An arginine sits at one edge of this binding site, and the starting antibody meets it with a salt bridge and several backbone hydrogen bonds. It belongs to phase kinase-associated protein 1 from Seminavis robusta, and beside it lies a largely hydrophobic, helical surface.

The target sequence: MAESGVVNLESREGECFEVPVKVARLSQMIDEMFDEDEDMEDKKVPLPNVSADVLRKVIAFGKHYQEEQMTPIQTPLKSSNIDDLVQKWYAEFVDLPQKQLFELVAAANYLNIKPLLDLTVLAVSILIKGKSAGELREIFNVTSDAADGEGDAAAAGNADGDN

The starting antibody Fv: VH: QVQLVQSGAEVKKPGSSVKVSCKASGDTINNYVFSWVRQAPGQGLEWMGGINPIFGFINYAPKFQDTVTITADKSTNTVYMEMRSLRSEDTAVYYCASDKTLAIVTVAFGPWGQGTLVTVSS VL: QSALTQPASVSGSPGQSITISCTGTSSDIGFSDYVSWYQQHPGKAPKLMIFDVSKRPSGVSNRFSGSKSGNTASLTISGLQVEDEADYYCSSELEDEPAVVFGGGTKLTVL

The predicted pose of the binder on its target:
Amino acid sequence: MAESGVVNLESREGECFEVPVKVARLSQMIDEMFDEDEDMEDKKVPLPNVSADVLRKVIAFGKHYQEEQMTPIQTPLKSSNIDDLVQKWYAEFVDLPQKQLFELVAAANYLNIKPLLDLTVLAVSILIKGKSAGELREIFNVTSDAADGEGDAAAAGNADGDN
Amino acid sequence: QVQLVQSGAEVKKPGSSVKVSCKASGDTINNYVFSWVRQAPGQGLEWMGGINPIFGFINYAPKFQDTVTITADKSTNTVYMEMRSLRSEDTAVYYCASDKTLAIVTVAFGPWGQGTLVTVSS
Amino acid sequence: QSALTQPASVSGSPGQSITISCTGTSSDIGFSDYVSWYQQHPGKAPKLMIFDVSKRPSGVSNRFSGSKSGNTASLTISGLQVEDEADYYCSSELEDEPAVVFGGGTKLTVL
């Protein structure tokens, strides 16, 4: 019998997802909210740093993780082939365009989902292995604006408060 | 935004080592690139190296590559710089500085630690 | 490690505008759109004033502006105030390695 509660996760865009409590509590950030609030079930948890597309992937990961937990990733890496390091579903899960992969790293870190963070960091580590400095700059520079959520903050004219 | 608090001043003998800590609060170090920058008395800023903690990617200026080790510890949310084989010329204020980015390197250091004076004398 | 070239000192009177230059090579300033400027008062840590050549962090006065032409970046401070008296440093990334280089620094005196 599945735990009966759900939690509503709201993406940056305002799209809501109904997620089983068991799946949502894979996030240590969300898990700690349940420890503090007995009414956390049925409540909306806004995730302003996570897009709807990324949140769908996070939820899909969490649901599969409940069915088949990921094999712990061993270090140092014994292979550059991800299929030798994790089960096929997880290897396929991170076979993503670079932009989406970095967005997923950021979401896993924000939500504090250790197995997802381990998997996505592994995928980035394989991606960058053997790259030149110029190639690394291109890989990381292309993803900076999307992955870290950095915007051009217009300088507000409030200089008096900064000294 | 992260706040950076560094370990206290140190007095060292030539030939010894020093390990300076930089504790972050308000956010996880995994969101940031960190650099160590030193400033000898009356001198300018000198970049020593940096770390991207989430990926464990570390870069050193060539001058420091053989004597400096930069590390990060997520469990304590702290970045470290250890300098070995200290000389009197290594007397300086050592700063940690950071930028909220997943890039490998940055020059846009917003948050800075308060600095750690390391004095190397006999 | 080669420093970017800055004038050793610059001076101005309150209300004036001043410009501090930062000259490098095609392998740093000329290569990169990632140029930053820092203000440092005596005994204090540096403060980021400009990043990405011309952008201001939140809370930095619009009296501070940055630009770049060729291998030279410039910091302009308009409406000079006594509190602007400090050391100023530029920085750039390098073309061929993930590393940072600073300028030698400029002492700004407000007369």
């Amino acid at each position: 019998m599945a735990e009966s509660g759900v939690v509503n996760l709201e993406s940056r865009e305002g799209e809501c997802f109904e997620v089983p409590v068991k799946v949502a509590r894979l996030s240590q950030m969300i898990d700690e909210m349940f420890d503090e609030d007995e009414d956390m079930e049925d409540k909306k948890v806004p995730l302003p740093n996570v897009s709807a597309d990324v949140l769908r992937k996070v939820i899909a990961f969490g649901k599969h993780y409940q069915e088949e937990q990921m094999t712990p990733i061993q270090t140092p890496l014994k292979s550059s082939n991800i299929d030798d390091l994790v089960q096929k579903w997880y290897a396929e899960f991170v076979d993503l365009p670079q932009k989406q992969l970095f967005e997923l790293v950021a979401a896993a870190n924000y939500l504090n989902i250790k197995p997802l963070l381990d998997l996505t960091v592994l995928a980035v580590s394989i991606l960058i292995k053997g790259k030149s400095a110029g190639e690394l700059r291109e890989i990381f520079n292309v993803t900076s604006d999307a992955a870290d959520g950095e915007g051009d903050a217009a300088a507000a004219g409030n200089a008096d408060g900064d000294n | 935004q992260v706040q950076l608090v560094q370990s206290g001043a140190e007095v060292k003998k030539p030939g010894s080592s020093v390990k300076v800590s930089c504790k972050a609060s308000g956010d996880t170090i995994n969101n940031y690139v960190f650099s160590w920058v030193r400033q000898a008395p009356g001198q300018g800023l000198e970049w020593m190296g940096g770390i991207n903690p989430i990926f464990g990617f570390i870069n050193y200026a060539p001058k420091f590559q053989d004597t400096v080790t930069i590390t990060a510890d997520k469990s304590t949310n702290t970045v470290y710089m250890e300098m070995r084989s200290l000389r009197s010329e290594d007397t300086a204020v050592y700063y940690c500085a950071s930028d909220k980015t997943l890039a490998i390197v940055t020059v846009a250091f917003g948050p800075w630690g308060q600095g750690t004076l390391v004095t190397v004398s006999s | 490690q080669s420093a970017l070239t800055q004038p050793a000192s610059v001076s101005g009177s309150p209300g004036q505008s001043i410009t501090i230059s930062c000259t490098g090579t095609s392998s740093d300033i000329g290569f990169s759109d990632y140029v930053s400027w820092y203000q440092q008062h005596p005994g204090k840590a540096p403060k980021l004033m400009i990043f990405d050549v011309s952008k201001r962090p939140s809370g930095v006065s619009n009296r501070f502006s940055g630009s770049k032409s060729g291998n030279t970046a410039s910091l302009t401070i308009s409406g000079l105030q006594v509190e602007d008296e400090a050391d100023y440093y530029c920085s750039s990334e390098l073309e061929d390695e993930p590393a940072v280089v600073f300028g030698g620094g400029t002492k700004l005196t407000v007369l």

Every structure and change in binding here is computed, and none is measured. Numbering runs sequentially along each chain. Antibody residues carry a VH or VL label, and unlabelled residues are the target's.

That arginine is R137, held by VL CDR3. From VH CDR2, VH I54, VH F55 and VH F57 cover the hydrophobic surface, while VH N30 and VH N31 hydrogen-bond to N109.

How does VH D99->W/VH A103->S/VH G110->D change binding?

Prediction: It boosts binding, and this variant becomes the current lead. VH positions 99 and 110 make no steady contact before or after, and VH 103 trades a graze of S144 for V142 while still brushing F140. The pose shifts, but these CDR3 contacts don't explain the gain.

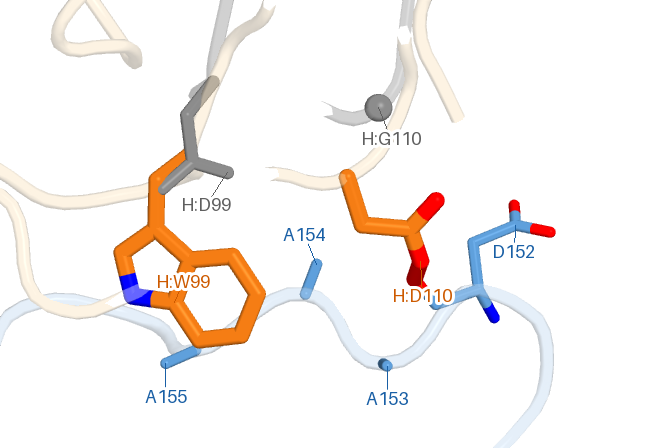
VH D99->W and VH G110->D with target residues D152 to A155; old side chains are gray, new ones orange and the target's blue. Throughout, dashed lines are the polar contacts of just the one model drawn; the text goes by what most predictions agree on, which may be fewer bonds.

What would you expect VH F55->V/VL S58->Y/VL E95->M to do to binding strength?

Prediction: Probably weaken it greatly. In the lead, VH F55 nestles against F102, V105, V121, V124 and F140, VL E95 bonds to R137 through its backbone, and VL S58 has no steady contact. The variant yields no reliable pose, possibly because valine cannot fill the ring's space.

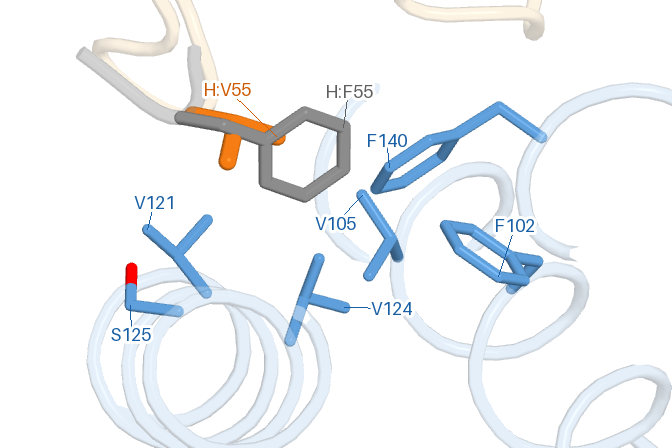
VH F55->V with F102, V105, V121, V124 and F140.

How does VH W99->D/VH S103->A/VH I104->V compare with the current lead in affinity?

Prediction: It falls far short. Two mutations undo part of the first trial, and the shorter VH V104 still reaches L136 and F140. The pose moves, parting VH F57 from L136 and breaking the VL E95 bond to R137. Reversion and shortening could both contribute.

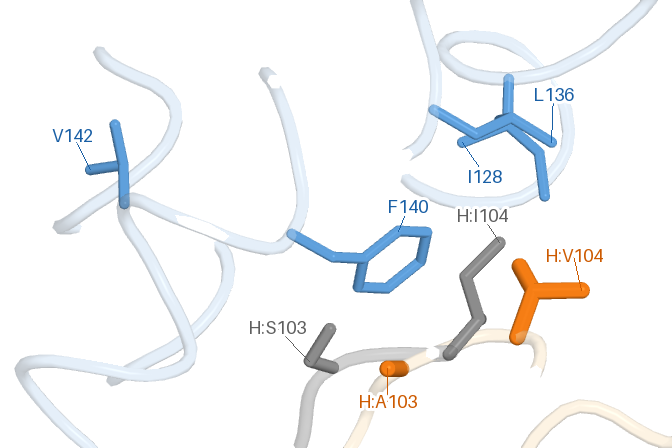
VH I104->V and VH S103->A with L136, F140 and V142.

With VH I54->F/VH L102->Q/VL F31->Y, would the antibody hold on more firmly?

Prediction: No, much less firmly. The bulkier VH F54 gains V105 and V121 but leaves N109, polar VH Q102 gives up A106, and VL Y31 loses R137. The VH CDR1 hydrogen bonds to N109 also vanish, suggesting that the new packing comes at too high a price.

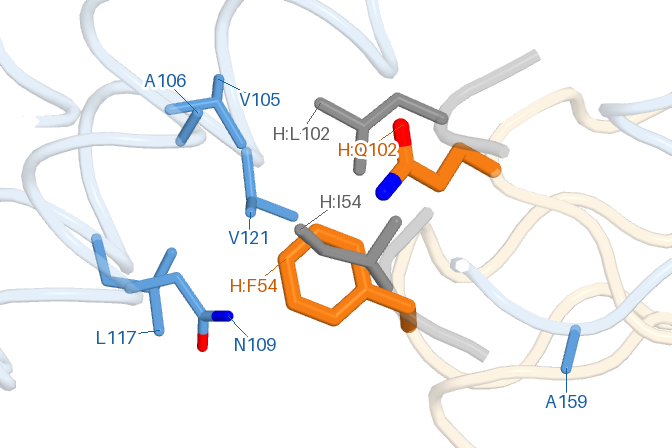
VH I54->F and VH L102->Q with V105, A106, N109, L117 and V121.

Relative to the current lead, would VH F55->I/VH D110->Q/VL L94->Y raise or lower binding?

Prediction: Lower it, most likely. VH I55 keeps only V124 and F140 of the ring's partners, and gains elsewhere apparently fail to compensate. VL Y94 retains the backbone bond to R137, and VH 110 still makes no steady contact.

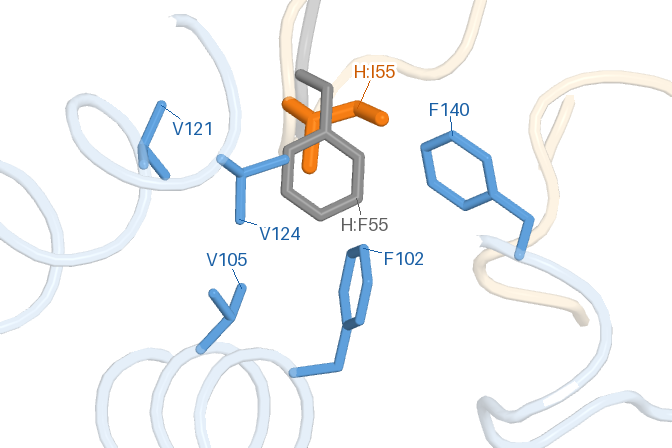
VH F55->I with F102, V105, V121, V124 and F140.

What does VL F51->S/VL E95->Q do to binding?

Prediction: It leaves binding about as it is, and the lead stays. VL 51 is a framework position with no steady contact either way. VL 95 holds R137 through its backbone, which may be why its charge seems dispensable.

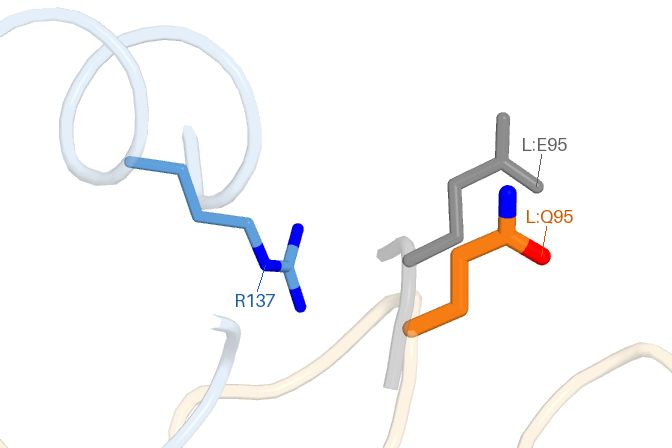
VL E95->Q with R137.

What effect, if any, would you expect from VH T101->S/VH S103->P?

Prediction: Probably much weaker binding. Only glancing contacts change directly, as VH 101 leaves A156 and G157 and VH 103 leaves V142. However, VH F55 also loses F102 and F140. Proline restricts the backbone and may reshape CDR3 enough to disturb the neighbouring loop.

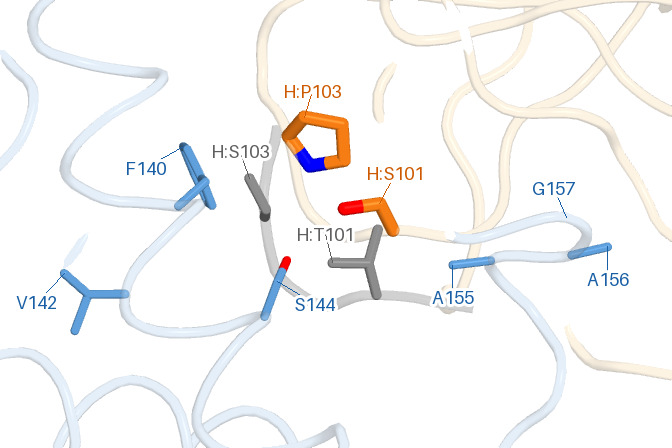
VH S103->P and VH T101->S with F140, V142, A156 and G157.

Where does VH I104->T/VL S58->Q/VL E93->L stand against the current lead in affinity?

Prediction: It falls short. The smaller, polar VH T104 lets go of L136 and F140, and VL L93 merely rests against R137 where glutamate formed a salt bridge. Either loss could matter in what is now a different pose. VL 58 still has no steady contact.

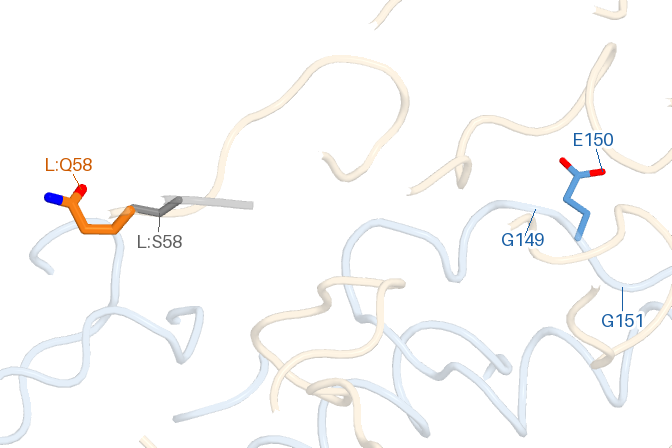
VL S58->Q with G149, E150 and G151.

Would VH W99->D/VH K100->A/VL L94->A give a firmer hold?

Prediction: No, a far looser one, with no dependable pose. In the lead, VH W99 has no steady contact, VH K100 skims A156 and G157, and VL L94 bonds to R137 through its backbone. These contacts explain little, though both trials restoring VH D99 fare badly.

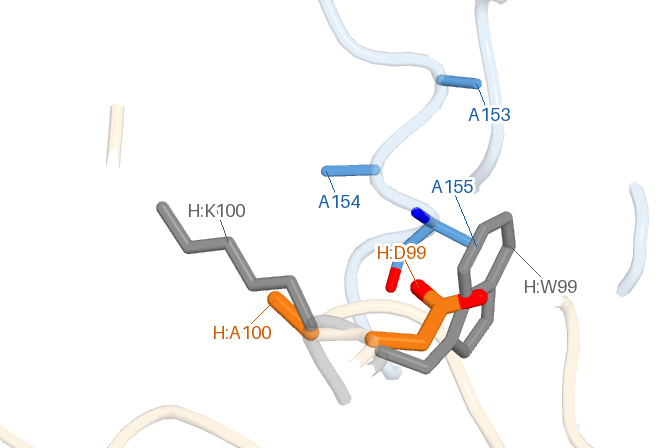
VH K100->A and VH W99->D, laid onto the lead's pose, with A153, A154 and A155.

Should VH N30->I/VH F57->L raise or lower binding?

Prediction: Lower it sharply, most likely. VH I30 touches N109, but its side chain cannot hydrogen-bond, and VH L57 keeps I128 while losing L136. VH I54 also slides from N109 and L117 to V121. The design appears to loosen on both sides of the hydrophobic patch.

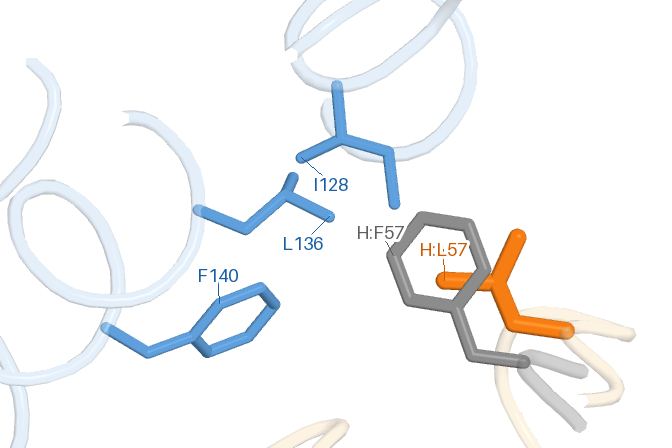
VH F57->L with I128, L136 and F140.

How is binding affected by VH F55->N/VL D96->E?

Prediction: It erodes severely, and no convincing pose emerges. VL D96 only grazes A133 in the lead, and glutamate keeps its charge. The likelier cause is replacing the VH F55 ring with a small polar amide among hydrophobic neighbours.

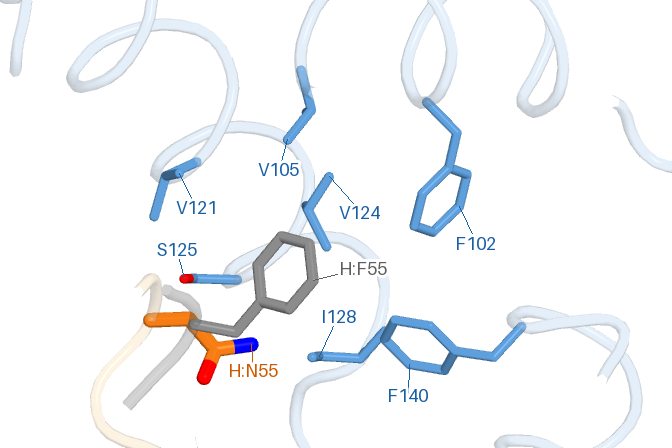
VH F55->N, laid onto the lead's pose, with F102, V105, V121, V124 and F140.

What would you expect of VH F55->N/VL Y34->R/VL E97->K?

Prediction: Probably far weaker binding, again without a trustworthy pose. Besides removing the VH ring, this replaces VL Y34, which lies against V142, and VL E97, which brushes A133. Extra positive charge may be unwelcome near R137, but the shared VH N55 could be enough.

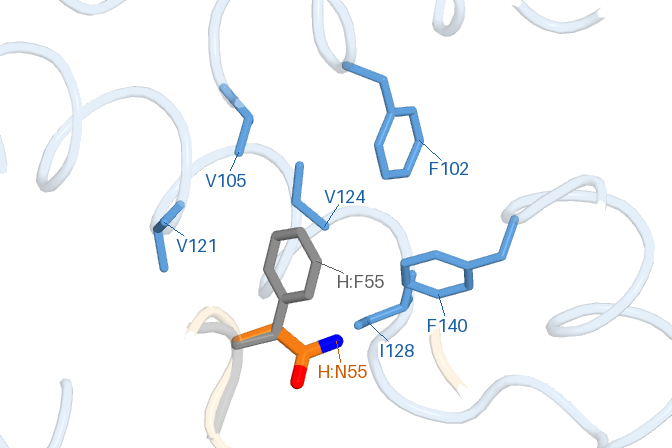
VH F55->N, overlaid on the lead's pose, with F102, V121, V124, I128 and F140.

How does the affinity of VH N30->R/VH F57->Y/VL P98->L compare with the current lead's?

Prediction: It outperforms the lead by a wide margin and replaces it. VH R30 keeps a hydrogen bond to N109 and also reaches that residue's backbone. VH Y57 holds L136 but releases I128. Where proline only grazed A133, VL L98 packs against A133, L136 and R137. VH S103 also settles onto F140, and the VL E97 backbone bonds to R137. Both ends of the site seem better secured, though no single mutation can take the credit.

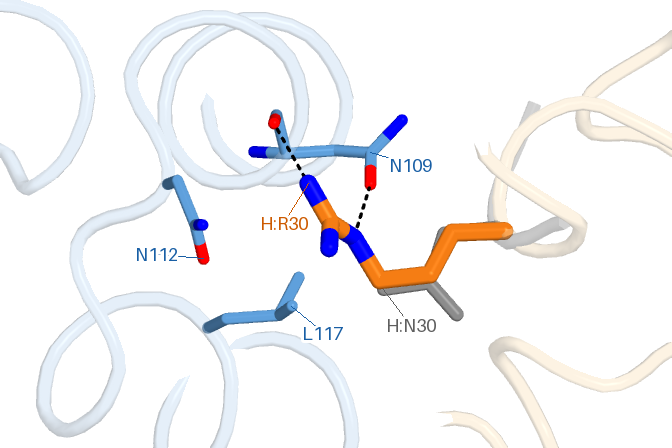
VH N30->R with N109, N112 and L117.

Would the antibody grip more firmly with VH Y57->V/VL D96->V?

Prediction: No, far less firmly, and the pose becomes uncertain. In the lead, VH Y57 covers L136, while VL D96 hardly meets A133. Valine may be too short to stand in for the ring.

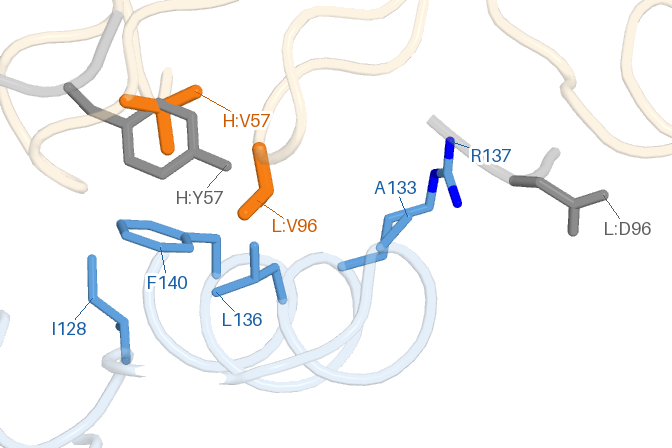
VH Y57->V and VL D96->V, laid onto the lead's pose, with A133, L136 and R137.

Against the current lead, does VH R30->M/VH W99->F/VL D96->A move binding up or down?

Prediction: Down, most likely. VH M30 is long like arginine, but only brushes N109 and loses the hydrogen bonds, a plausible cause. VH 99 still lacks steady contact, and VL 96 still skims A133.

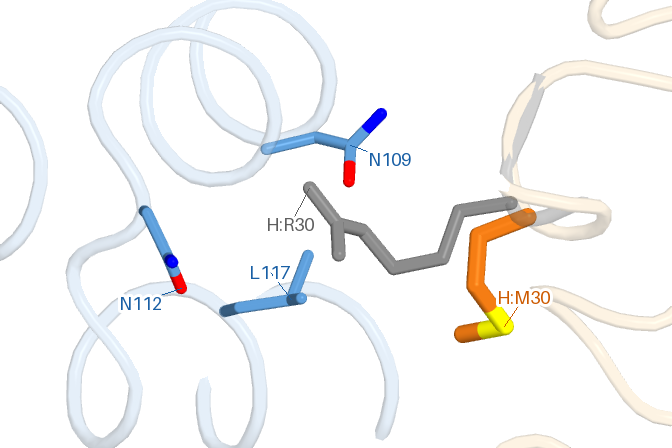
VH R30->M with N109, N112 and L117.

How does binding respond to VH R30->Y/VH K100->P/VL D96->L?

Prediction: It erodes badly. VH Y30 lies against N109 and L117 without arginine's hydrogen bonds, and VL L96 drifts from A133. VH 100 has no steady contact either way, but proline may bend CDR3, since VH L102 loses A106.

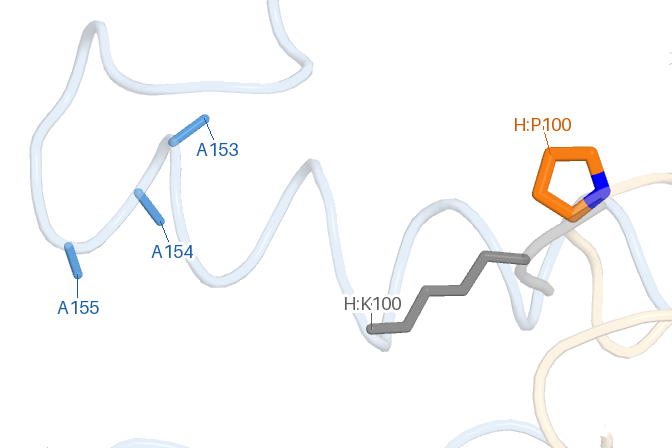
VH K100->P with A153, A154 and A155.

What would you expect VH I54->L/VL D52->V to do to binding strength?

Prediction: Probably strengthen it, making this the current lead. VH L54 keeps L117 and exchanges polar N109 for V121, a more natural partner for a hydrocarbon side chain. VH R30 gains packing against L117 too. VL 52 has no steady contact before or after, though an indirect effect remains possible.

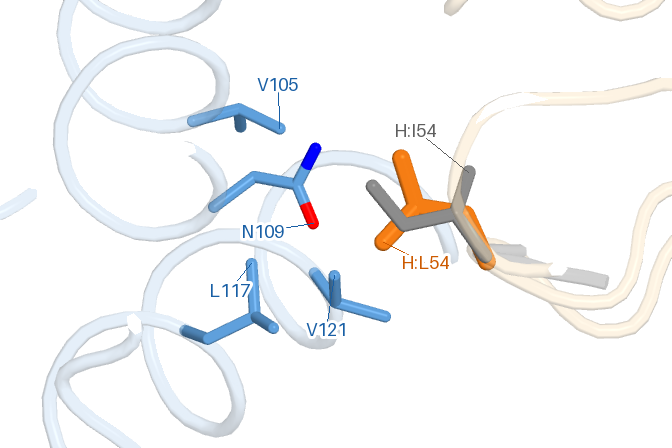
VH I54->L with V105, N109, L117 and V121.

That design is the best overall, predicted to bind far better than the start and with a confidently modelled interface. It carries VH N30->R/VH I54->L/VH F57->Y/VH D99->W/VH A103->S/VH G110->D/VL D52->V/VL P98->L.

Its sequence: VH: QVQLVQSGAEVKKPGSSVKVSCKASGDTIRNYVFSWVRQAPGQGLEWMGGINPLFGYINYAPKFQDTVTITADKSTNTVYMEMRSLRSEDTAVYYCASWKTLSIVTVAFDPWGQGTLVTVSS VL: QSALTQPASVSGSPGQSITISCTGTSSDIGFSDYVSWYQQHPGKAPKLMIFVVSKRPSGVSNRFSGSKSGNTASLTISGLQVEDEADYYCSSELEDELAVVFGGGTKLTVL

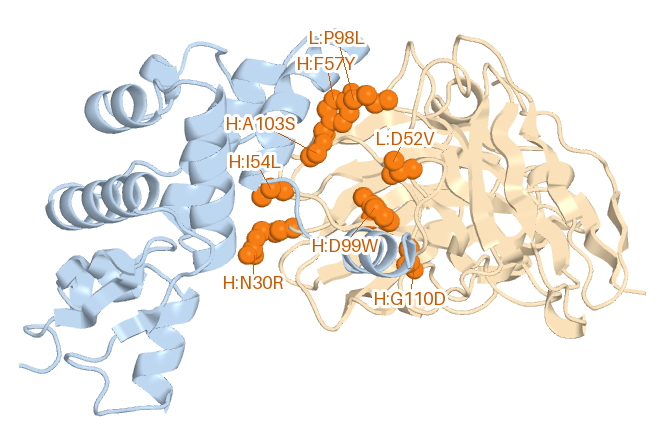
The final complex, with the target pale blue, the antibody pale orange and side chains that differ from the start as orange spheres.

Although the mutations always come in groups, the predictions favor a hydrophobic centre with polar anchors on either side. The centre wants phenylalanine at VH 55 against V105, V121, V124 and F140, an aromatic ring at VH 57 over L136, and isoleucine at VH 104 against L136 and F140. Leucine suits VH 54 beside L117 and V121, and VH 102 beside A106.

At one edge, N109 favors hydrogen-bonding side chains, with arginine at VH 30 and asparagine at VH 31. At the other, R137 is best served by glutamate at VL 93, backbone bonds from VL 94, VL 95 and VL 97, and packing from VL F31 and VL L98.

The predictions argue against smaller or polar replacements at VH 55 and VH 104, aliphatic ones at VH 57, and giving up the hydrogen bonds at VH 30. They also suggest caution with new prolines in VH CDR3 and aspartate at VH 99, since residues that scarcely meet the target may still shape the loops that do.